# Fitting a Minibinder to Molybdopterin Synthase

How does a small protein cover exposed aromatic rings while also satisfying the acidic side chains and backbone groups around them? This site on the molybdopterin synthase catalytic subunit from Pseudomonadota poses that problem for a 91-residue minibinder. Every structure and binding effect here is computed, not measured.

The target: MSVRLQQAPFDPGAETNAFLAASAGAGAAVTFTGLVRSRPDDPVSTLTLESYPELAEAQIGKAIAEAVVRFGLIKASVIHRYGQLAVGEPIVQVMTLAPHRQAAFDGASFLMDYLKTDAPFWKKEATPEGERWVEAKPEDDDARAKWNKP

The starting binder: PVKAYWTFKGFKINMKAYPFGDKLVFFVIVATAKKEEAEKYSREALEDIERKAREVLSKMGLSGELIKPSKEVQINGNEVWYRILIIVELN

A model of the two together, with the target as the first chain:
Amino acid sequence: MSVRLQQAPFDPGAETNAFLAASAGAGAAVTFTGLVRSRPDDPVSTLTLESYPELAEAQIGKAIAEAVVRFGLIKASVIHRYGQLAVGEPIVQVMTLAPHRQAAFDGASFLMDYLKTDAPFWKKEATPEGERWVEAKPEDDDARAKWNKP
Amino acid sequence: PVKAYWTFKGFKINMKAYPFGDKLVFFVIVATAKKEEAEKYSREALEDIERKAREVLSKMGLSGELIKPSKEVQINGNEVWYRILIIVELN
């Protein structure tokens, strides 16, 4: 399956190696790993991701299928966690395989822009001042919107 | 997904509608309000959310019956956060 949702951690390196093992005909692969971030000027202790796994798998799967057709990818895969994650933990990994590097980059960017805005996740951060829901930022909406044009 | 954002009696409401197969649409909603307003208006806000979901469904050219409304409530200081799922079975 090209999409996998799970509560348990995953190993980004192992997943990359597995993805590349069947890469005949490829000239490029892109791997992007998103992590839980905390900064001194915006401290976070945990990130909670809630989803309806069956819905999320279906919707992300559709986004992957679109990316494959649109950018001519050989394959693409998304691993996405849900539940409570600690700072520094991998949240998501997007992997694309393509004949040439620009297609691999565009596919990964398209999928990440989708995941940040349109994918069916609720995101909540725990901070020293309490819990807060994470809203999509205007630049994330702008990045997603560029893919709505032919 | 089809997206809507609006306010209702102190609630800020974000809704995303996702078709799922040929028979279902999932409405994934976050609604937040100050504690006092949530205590006073939460029933009315839920009714407004359901009304909006029917409007969105109609604009998508679809019709159906709400089959599994559910909500989870979280309190964060003086704010109350509602996570709401509405599932519609299409006609």
């Amino acid at each position: 399956m090209s999409v996998r949702l799970q509560q348990a951690p995953f190993d980004p390196g192992a997943e990359t190696n597995a993805f590349l093992a069947a890469s005949a005909g490829a000239g490029a692969a892109v791997t992007f790993t998103g992590l839980v971030r905390s900064r001194p000027d915006d401290p976070v202790s945990t990130l909670t991701l809630e989803s309806y796994p069956e819905l999320a798998e279906a919707q992300i799967g559709k986004a992957i299928a679109e990316a494959v057709v649109r950018f001519g990818l050989i394959k693409a895969s998304v691993i996405h966690r849900y539940g409570q994650l600690a700072v520094g933990e991998p949240i998501v990994q997007v992997m694309t395989l393509a004949p040439h590097r620009q297609a691999a980059f565009d596919g990964a960017s398209f999928l990440m822009d989708y995941l940040k805005t349109d994918a069916p996740f609720w995101k909540k951060e725990a901070t020293p001042e309490g819990e807060r829901w994470v809203e999509a930022k205007p630049e994330d909406d702008d990045a997603r919107a560029k893919w709505n044009k032919p | 997904p089809v997206k809507a954002y609006w306010t209702f009696k102190g609630f800020k409401i974000n809704m995303k509608a996702y078709p799922f197969g040929d028979k279902l649409v999932f409405f994934v909603i976050v609604a937040t309000a100050k504690k006092e307003e949530a205590e006073k208006y939460s029933r009315e806000a839920l009714e407004d959310i359901e009304r909006k979901a029917r409007e969105v469904l109609s604009k998508m050219g679809l019709s159906g019956e709400l089959i599994k409304p559910s909500k989870e409530v979280q309190i964060n200081g003086n704010e109350v956060w509602y996570r709401i799922l509405i599932i519609v079975e299409l006609n």

Each design is built from, and compared with, the best so far, called the reference. Residues named in the 50s or above 100 belong to the target, and all others to the binder.

## Beside the target's L55 and D118

What happens with F20L and W81Y, when binder F20 rests against target E54, L55 and A58, and W81 against W133? Predicted affinity holds about steady, and the reference stays. L20 only grazes A58, while Y81 still meets W133, so the smaller side chains seem adequate together.

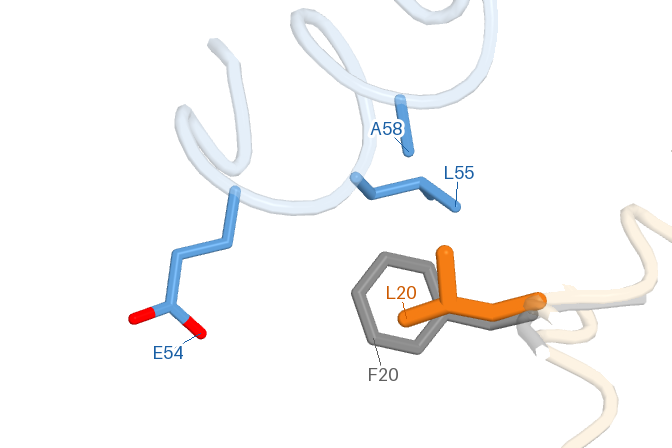
F20L beside target E54, L55 and A58, with the old side chain gray, the new one orange and target residues blue. In every panel, a dashed line is a polar contact in that particular model; the text counts only contacts that most of the models share.

Binder Y18 touches L55, Q59, D118 and P120 and hydrogen-bonds to the D118 backbone. What if Y18A accompanies F20R, which replaces the ring beside L55? Predicted affinity decreases sharply. The binder cannot be placed reliably, perhaps because two neighboring aromatic surfaces vanish at once.

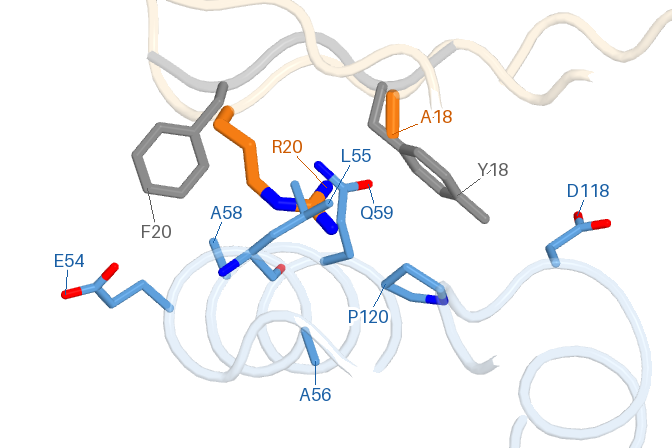
Y18A and F20R, overlaid on the reference pose, near target L55, Q59, D118 and P120.

And Y18V with P1R, which replaces a proline lying against target D118? The decrease in predicted affinity is large, and again no dependable binding geometry emerges. Losing Y18 is the common factor and the likely cause, though neither pair isolates it.

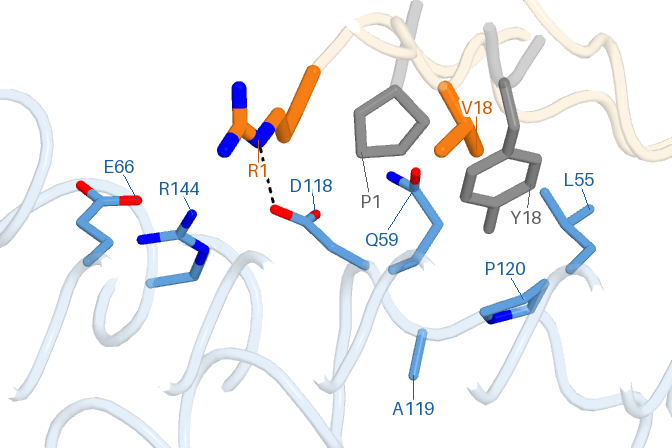
Y18V and P1R near target L55, Q59, D118 and P120.

## Around the target's W122 and W133

Binder I29 just brushes W122, while N76 touches E131 and hydrogen-bonds to its backbone. What do I29Y and N76S do? Predicted affinity increases, making this design the reference. Y29 meets W133 and E135 and bonds to the W133 backbone, and S76 keeps the E131 bond. The binder's third strand appears to resettle, as V25 takes over from F26 against L55. Neither substitution can claim the gain alone.

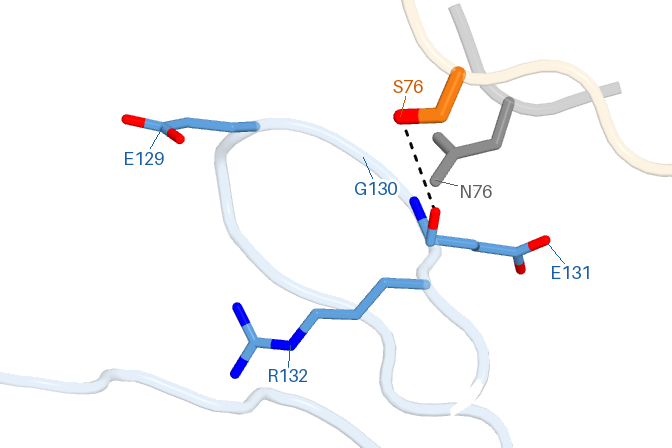
N76S beside target E129, G130, E131 and R132.

Binder F27 now sits among S51, Y52, L55, P120, F121 and W122, while R83 forms a salt bridge with E50 and leans on both target tryptophans. How do F27Q and R83N fare? They decrease predicted affinity. Q27 retains only P120 and W122, and N83 only W133, so lost packing, lost charge pairing or both may be responsible.

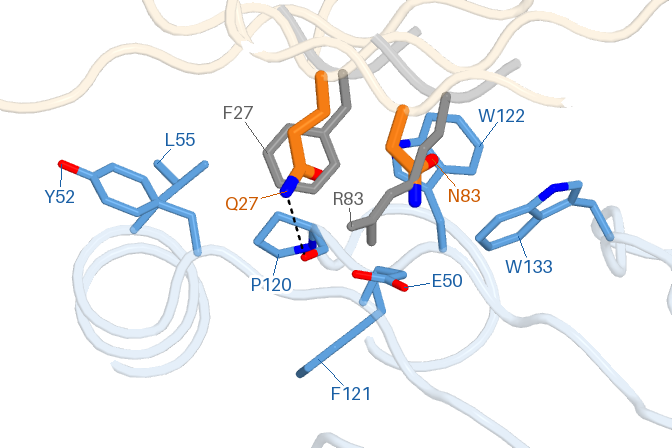
F27Q and R83N with target E50, Y52, P120, W122 and W133.

What about F27V alone, which keeps a hydrophobic residue in that pocket? Predicted affinity decreases. Valine reaches only W122, and binder F20 and V25 lose touch with Y52. The pocket seems to require reach as well as nonpolar character.

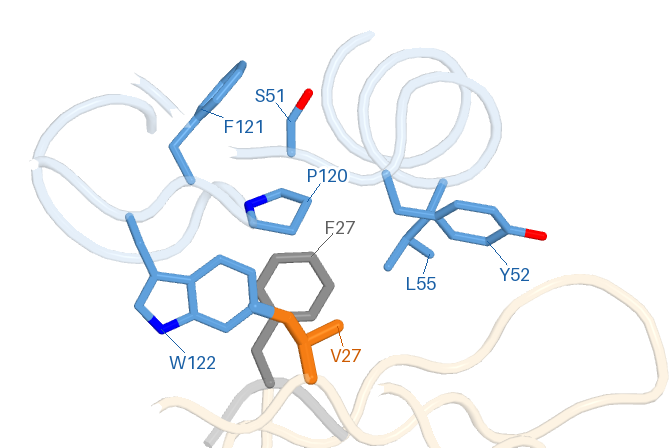
F27V among target Y52, L55, P120, F121 and W122.

On the sixth strand, binder L85 touches Y52 and W122, near R83 and its bridge to E50. Where do R83K and L85W lead? To a decrease in predicted affinity. Lysine preserves arginine's contacts, but W85 loses Y52, and binder V28 loses its backbone hydrogen bond to W122. The bulky indole may disturb the fit, although the lysine could also contribute.

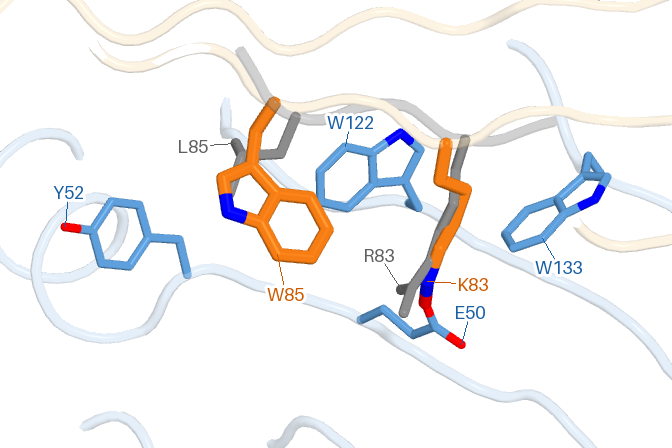
R83K and L85W with target E50, Y52, W122 and W133.

Suppose Y18H changes the ring bonded to the D118 backbone, and F27V the ring in the pocket. What follows? Predicted affinity decreases. H18 keeps L55, Q59 and P120 but lets go of D118, and V27 meets only W122. Since F27V is costly by itself, histidine's share is uncertain.

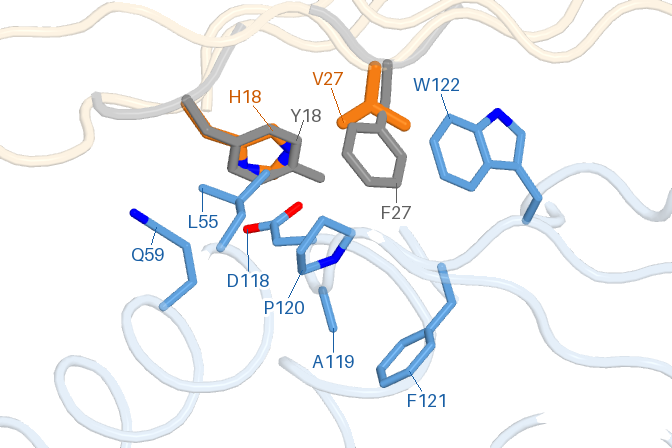
Y18H and F27V near target L55, Q59, D118, P120 and W122.

## Along the target's E129 to E135

Binder K12 has no steady partner, and Q74 lies against target K124. What would you expect from K12R with Q74A? Predicted affinity increases greatly, and both substitutions enter the reference. R12 forms a salt bridge with E135, A74 touches E131, and binder I75 pairs backbone to backbone with E131, while S76 moves its bond to E129. Arginine's reach may secure the charge pair, and alanine's small size may let the strands approach, but their contributions are not separated.

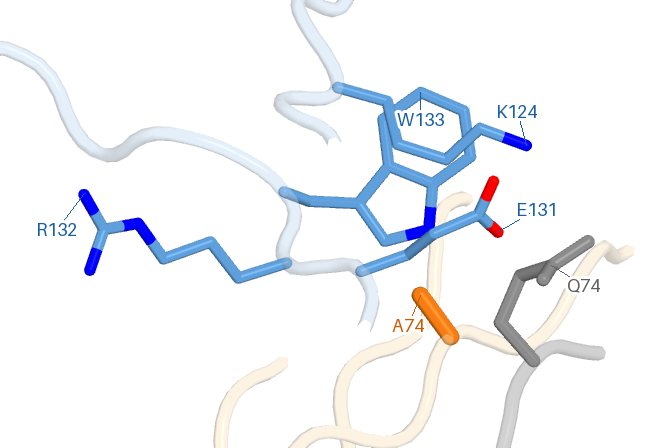
Q74A beside target K124, E131, R132 and W133.

Binder V28 holds W122 through a backbone hydrogen bond. Does changing its side chain, with V28M, matter? It does: predicted affinity decreases. That bond survives, but the bonds from Y29 to W133 and from S76 to E129 disappear. The local contacts offer no explanation, so the longer side chain may act indirectly through the binder's sheet.

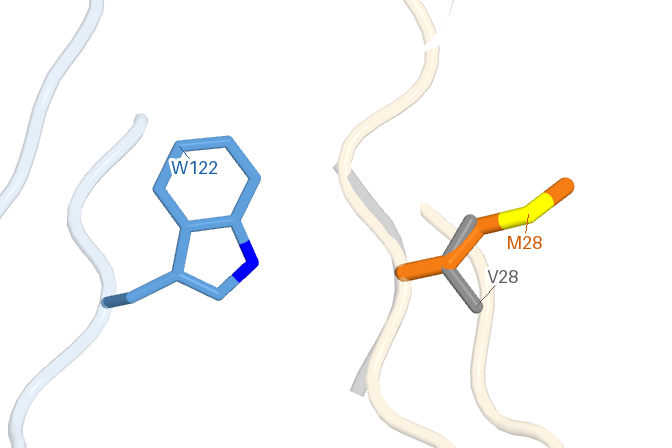
V28M next to target W122.

Binder Y29 lies along W133, V134 and E135, and S76 touches G130 and bonds to the E129 backbone. What comes of Y29I with S76P? The pair decreases predicted affinity. I29 meets W122 and W133, and P76 meets E131, but the I75 backbone bond to E131 is gone. Proline lacks an amide hydrogen and restricts the backbone, so it plausibly disrupts the strand pairing.

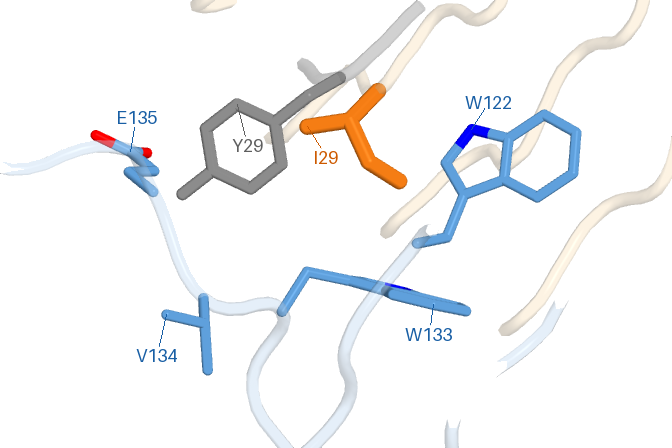
Y29I with target W122, W133, V134 and E135.

What if Y29H replaces the ring bonded to the W133 backbone, while E72D shortens a binder acid close to target E50? Predicted affinity is essentially unchanged, so the reference stands. H29 bonds to the backbones of W133 and V134. D72 gains a salt bridge with K124 and a backbone bond to W133, yet remains near E50. The added polar contacts may only repay the cost of shedding water.

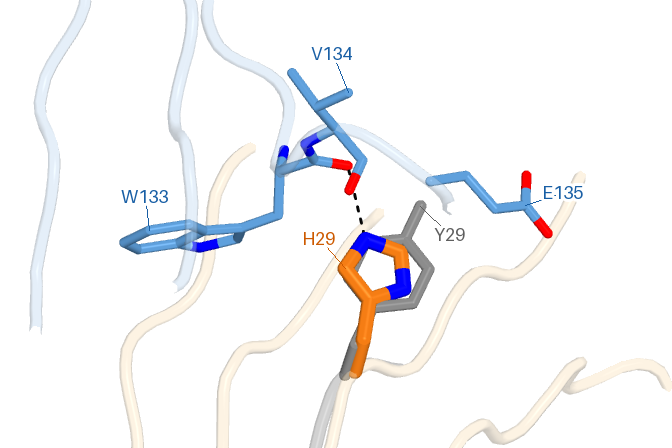
Y29H beside target W133, V134 and E135.

## At the target's D118

Y18F removes just the hydroxyl from the binder tyrosine that bonds to the D118 backbone. How much does one oxygen count? Enough that predicted affinity decreases. F18 still touches L55, Q59, D118 and P120, but the hydrogen bond is absent. With the packing preserved, that bond is the likeliest explanation.

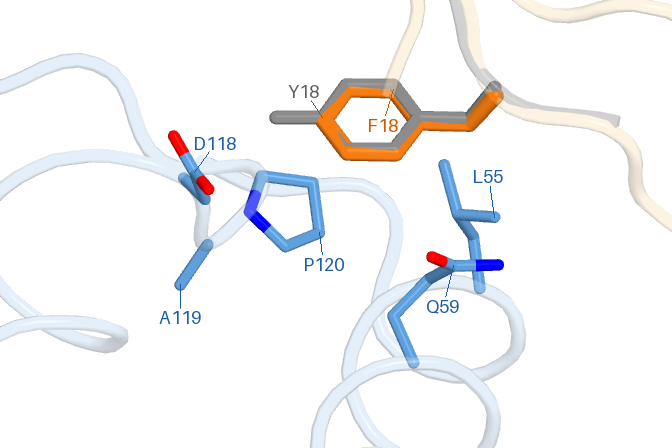
Y18F among target L55, Q59, D118 and P120.

At the binder's N terminus, P1 also rests on D118. What does P1Y bring? A decrease in predicted affinity, even though Y1 keeps that contact and adds a hydrogen bond to D118. The contacts do not account for this result.

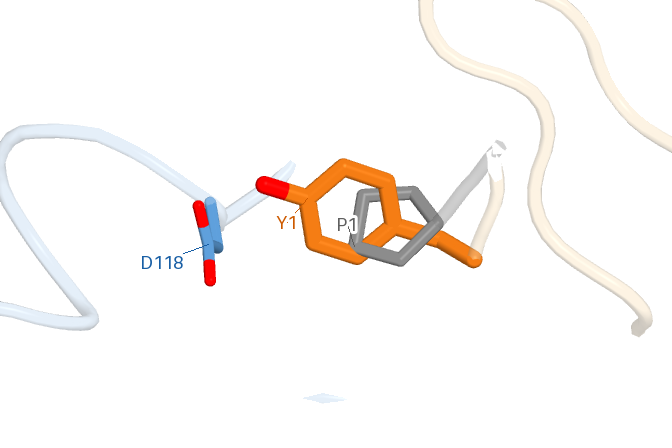
P1Y next to target D118.

## The binder's third strand against W122

What does Y29I do alone, given that the tyrosine covers W133, V134 and E135 and bonds to the W133 backbone? Predicted affinity increases, and the reference now carries I29. Isoleucine touches only W122, while binder E72 gains a backbone bond to W133. A branched aliphatic residue may sit more comfortably in this strand. The result also points to S76P as the liability in the earlier pair, and cautions against crediting I29Y for the gain it shared with N76S.

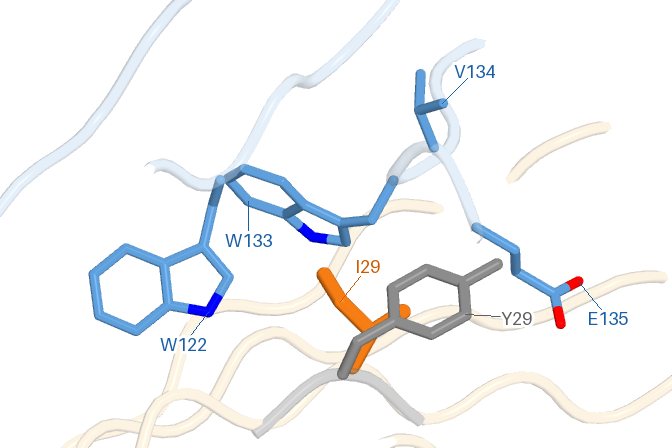
Y29I near target W122, W133, V134 and E135.

Binder F27 fills the pocket lined by Y52, L55, P120, F121 and W122. What if F27Y adds a hydroxyl? This design decreases predicted affinity. Y27 bonds to the backbones of Y52 and P120 and gives up only the contact with S51. Burying a polar group here may cost more than those bonds return.

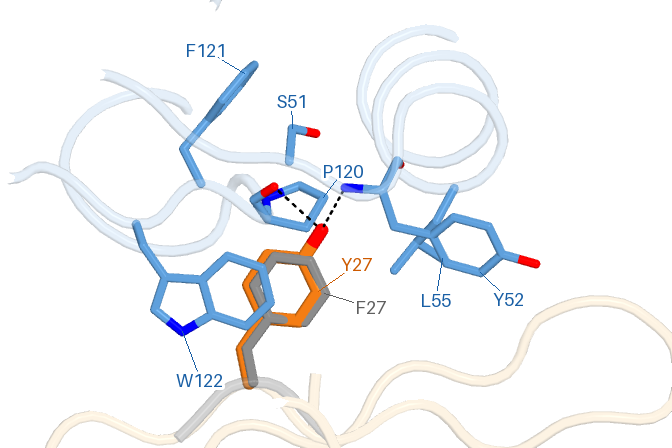
F27Y among target S51, Y52, L55, P120, F121 and W122.

With binder I29 against W122, does moving its branch point through I29L make a difference? Predicted affinity stays about level, and the reference keeps isoleucine. L29 adds W133 and E135 as neighbors, while E72 loses its backbone bond to W133, changes that may offset each other.

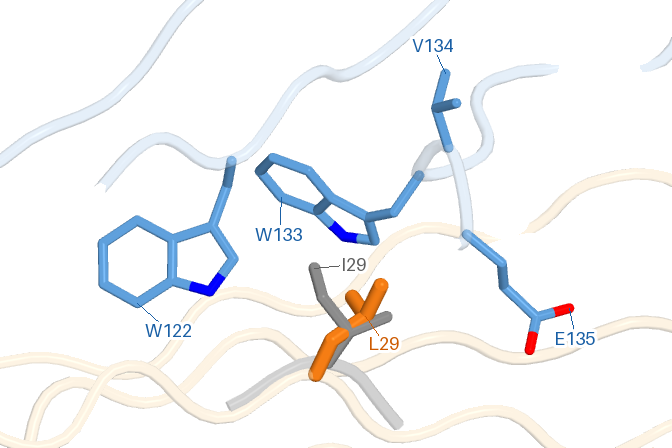
I29L with target W122, W133, V134 and E135.

Binder Y82 only skims W133. What happens when Y82L joins F27V, which shrinks the residue in the pocket? Predicted affinity decreases steeply. Neither new residue keeps a steady target contact, and F26 and V28 lie against L55 and W122, as in the starting binder. The strand may slip without its aromatic anchor. The loss exceeds that of F27V alone, but both Y82L and the changed reference could explain the difference.

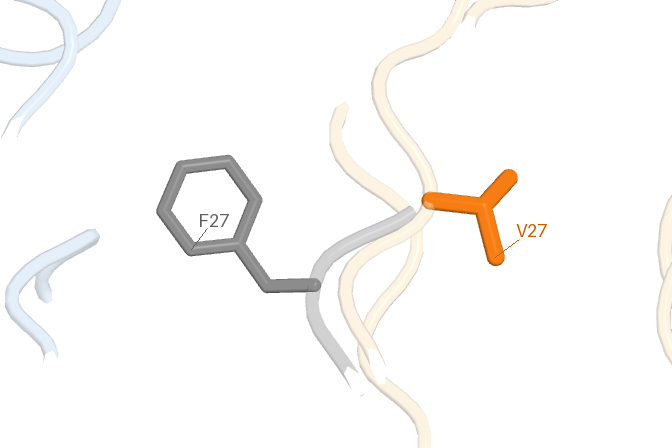
F27V, with the reference binder overlaid on the new pose.

## What this surface wants

The best design carries K12R, Q74A and N76S, and its predicted affinity is far above that of the starting binder.

Its sequence: PVKAYWTFKGFRINMKAYPFGDKLVFFVIVATAKKEEAEKYSREALEDIERKAREVLSKMGLSGELIKPSKEVAISGNEVWYRILIIVELN

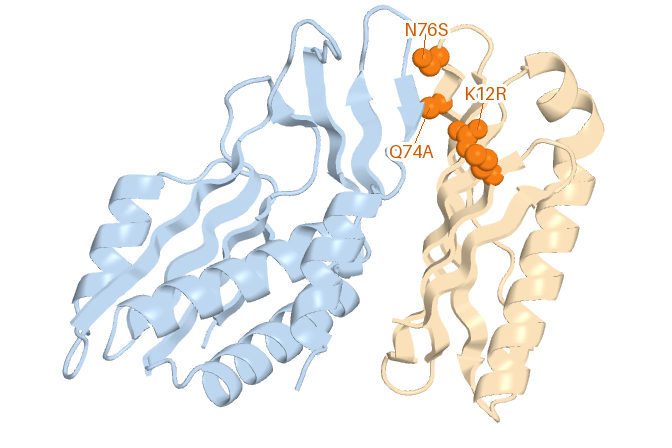
The final complex, with the target pale blue, the binder pale orange and side chains that differ from the start as orange spheres.

The predictions favor two aromatic anchors with different chemistry. Binder position 18 needs tyrosine, whose ring covers target L55 and P120 while its hydroxyl reaches the backbone around D118. Position 27 needs phenylalanine, large and wholly nonpolar, in the pocket beside Y52 and W122.

Around these anchors, they favor arginine at 12 facing target E135, together with small residues at 74 and 76, where the binder's backbone pairs with the target's from E129 to E131. They also support keeping R83 opposite E50 and L85 against W122, although all these preferences come from paired substitutions. Position 29 does about equally well with isoleucine or leucine, and positions 20 and 81 tolerate somewhat smaller hydrophobic or aromatic residues.

The predictions argue against shrinking either anchor, removing the hydroxyl at 18 or adding one at 27. They also disfavor methionine at 28, tyrosine at 1 and probably proline at 76. On this surface, they reward a well-filled pocket and paired backbones more reliably than an extra side-chain hydrogen bond.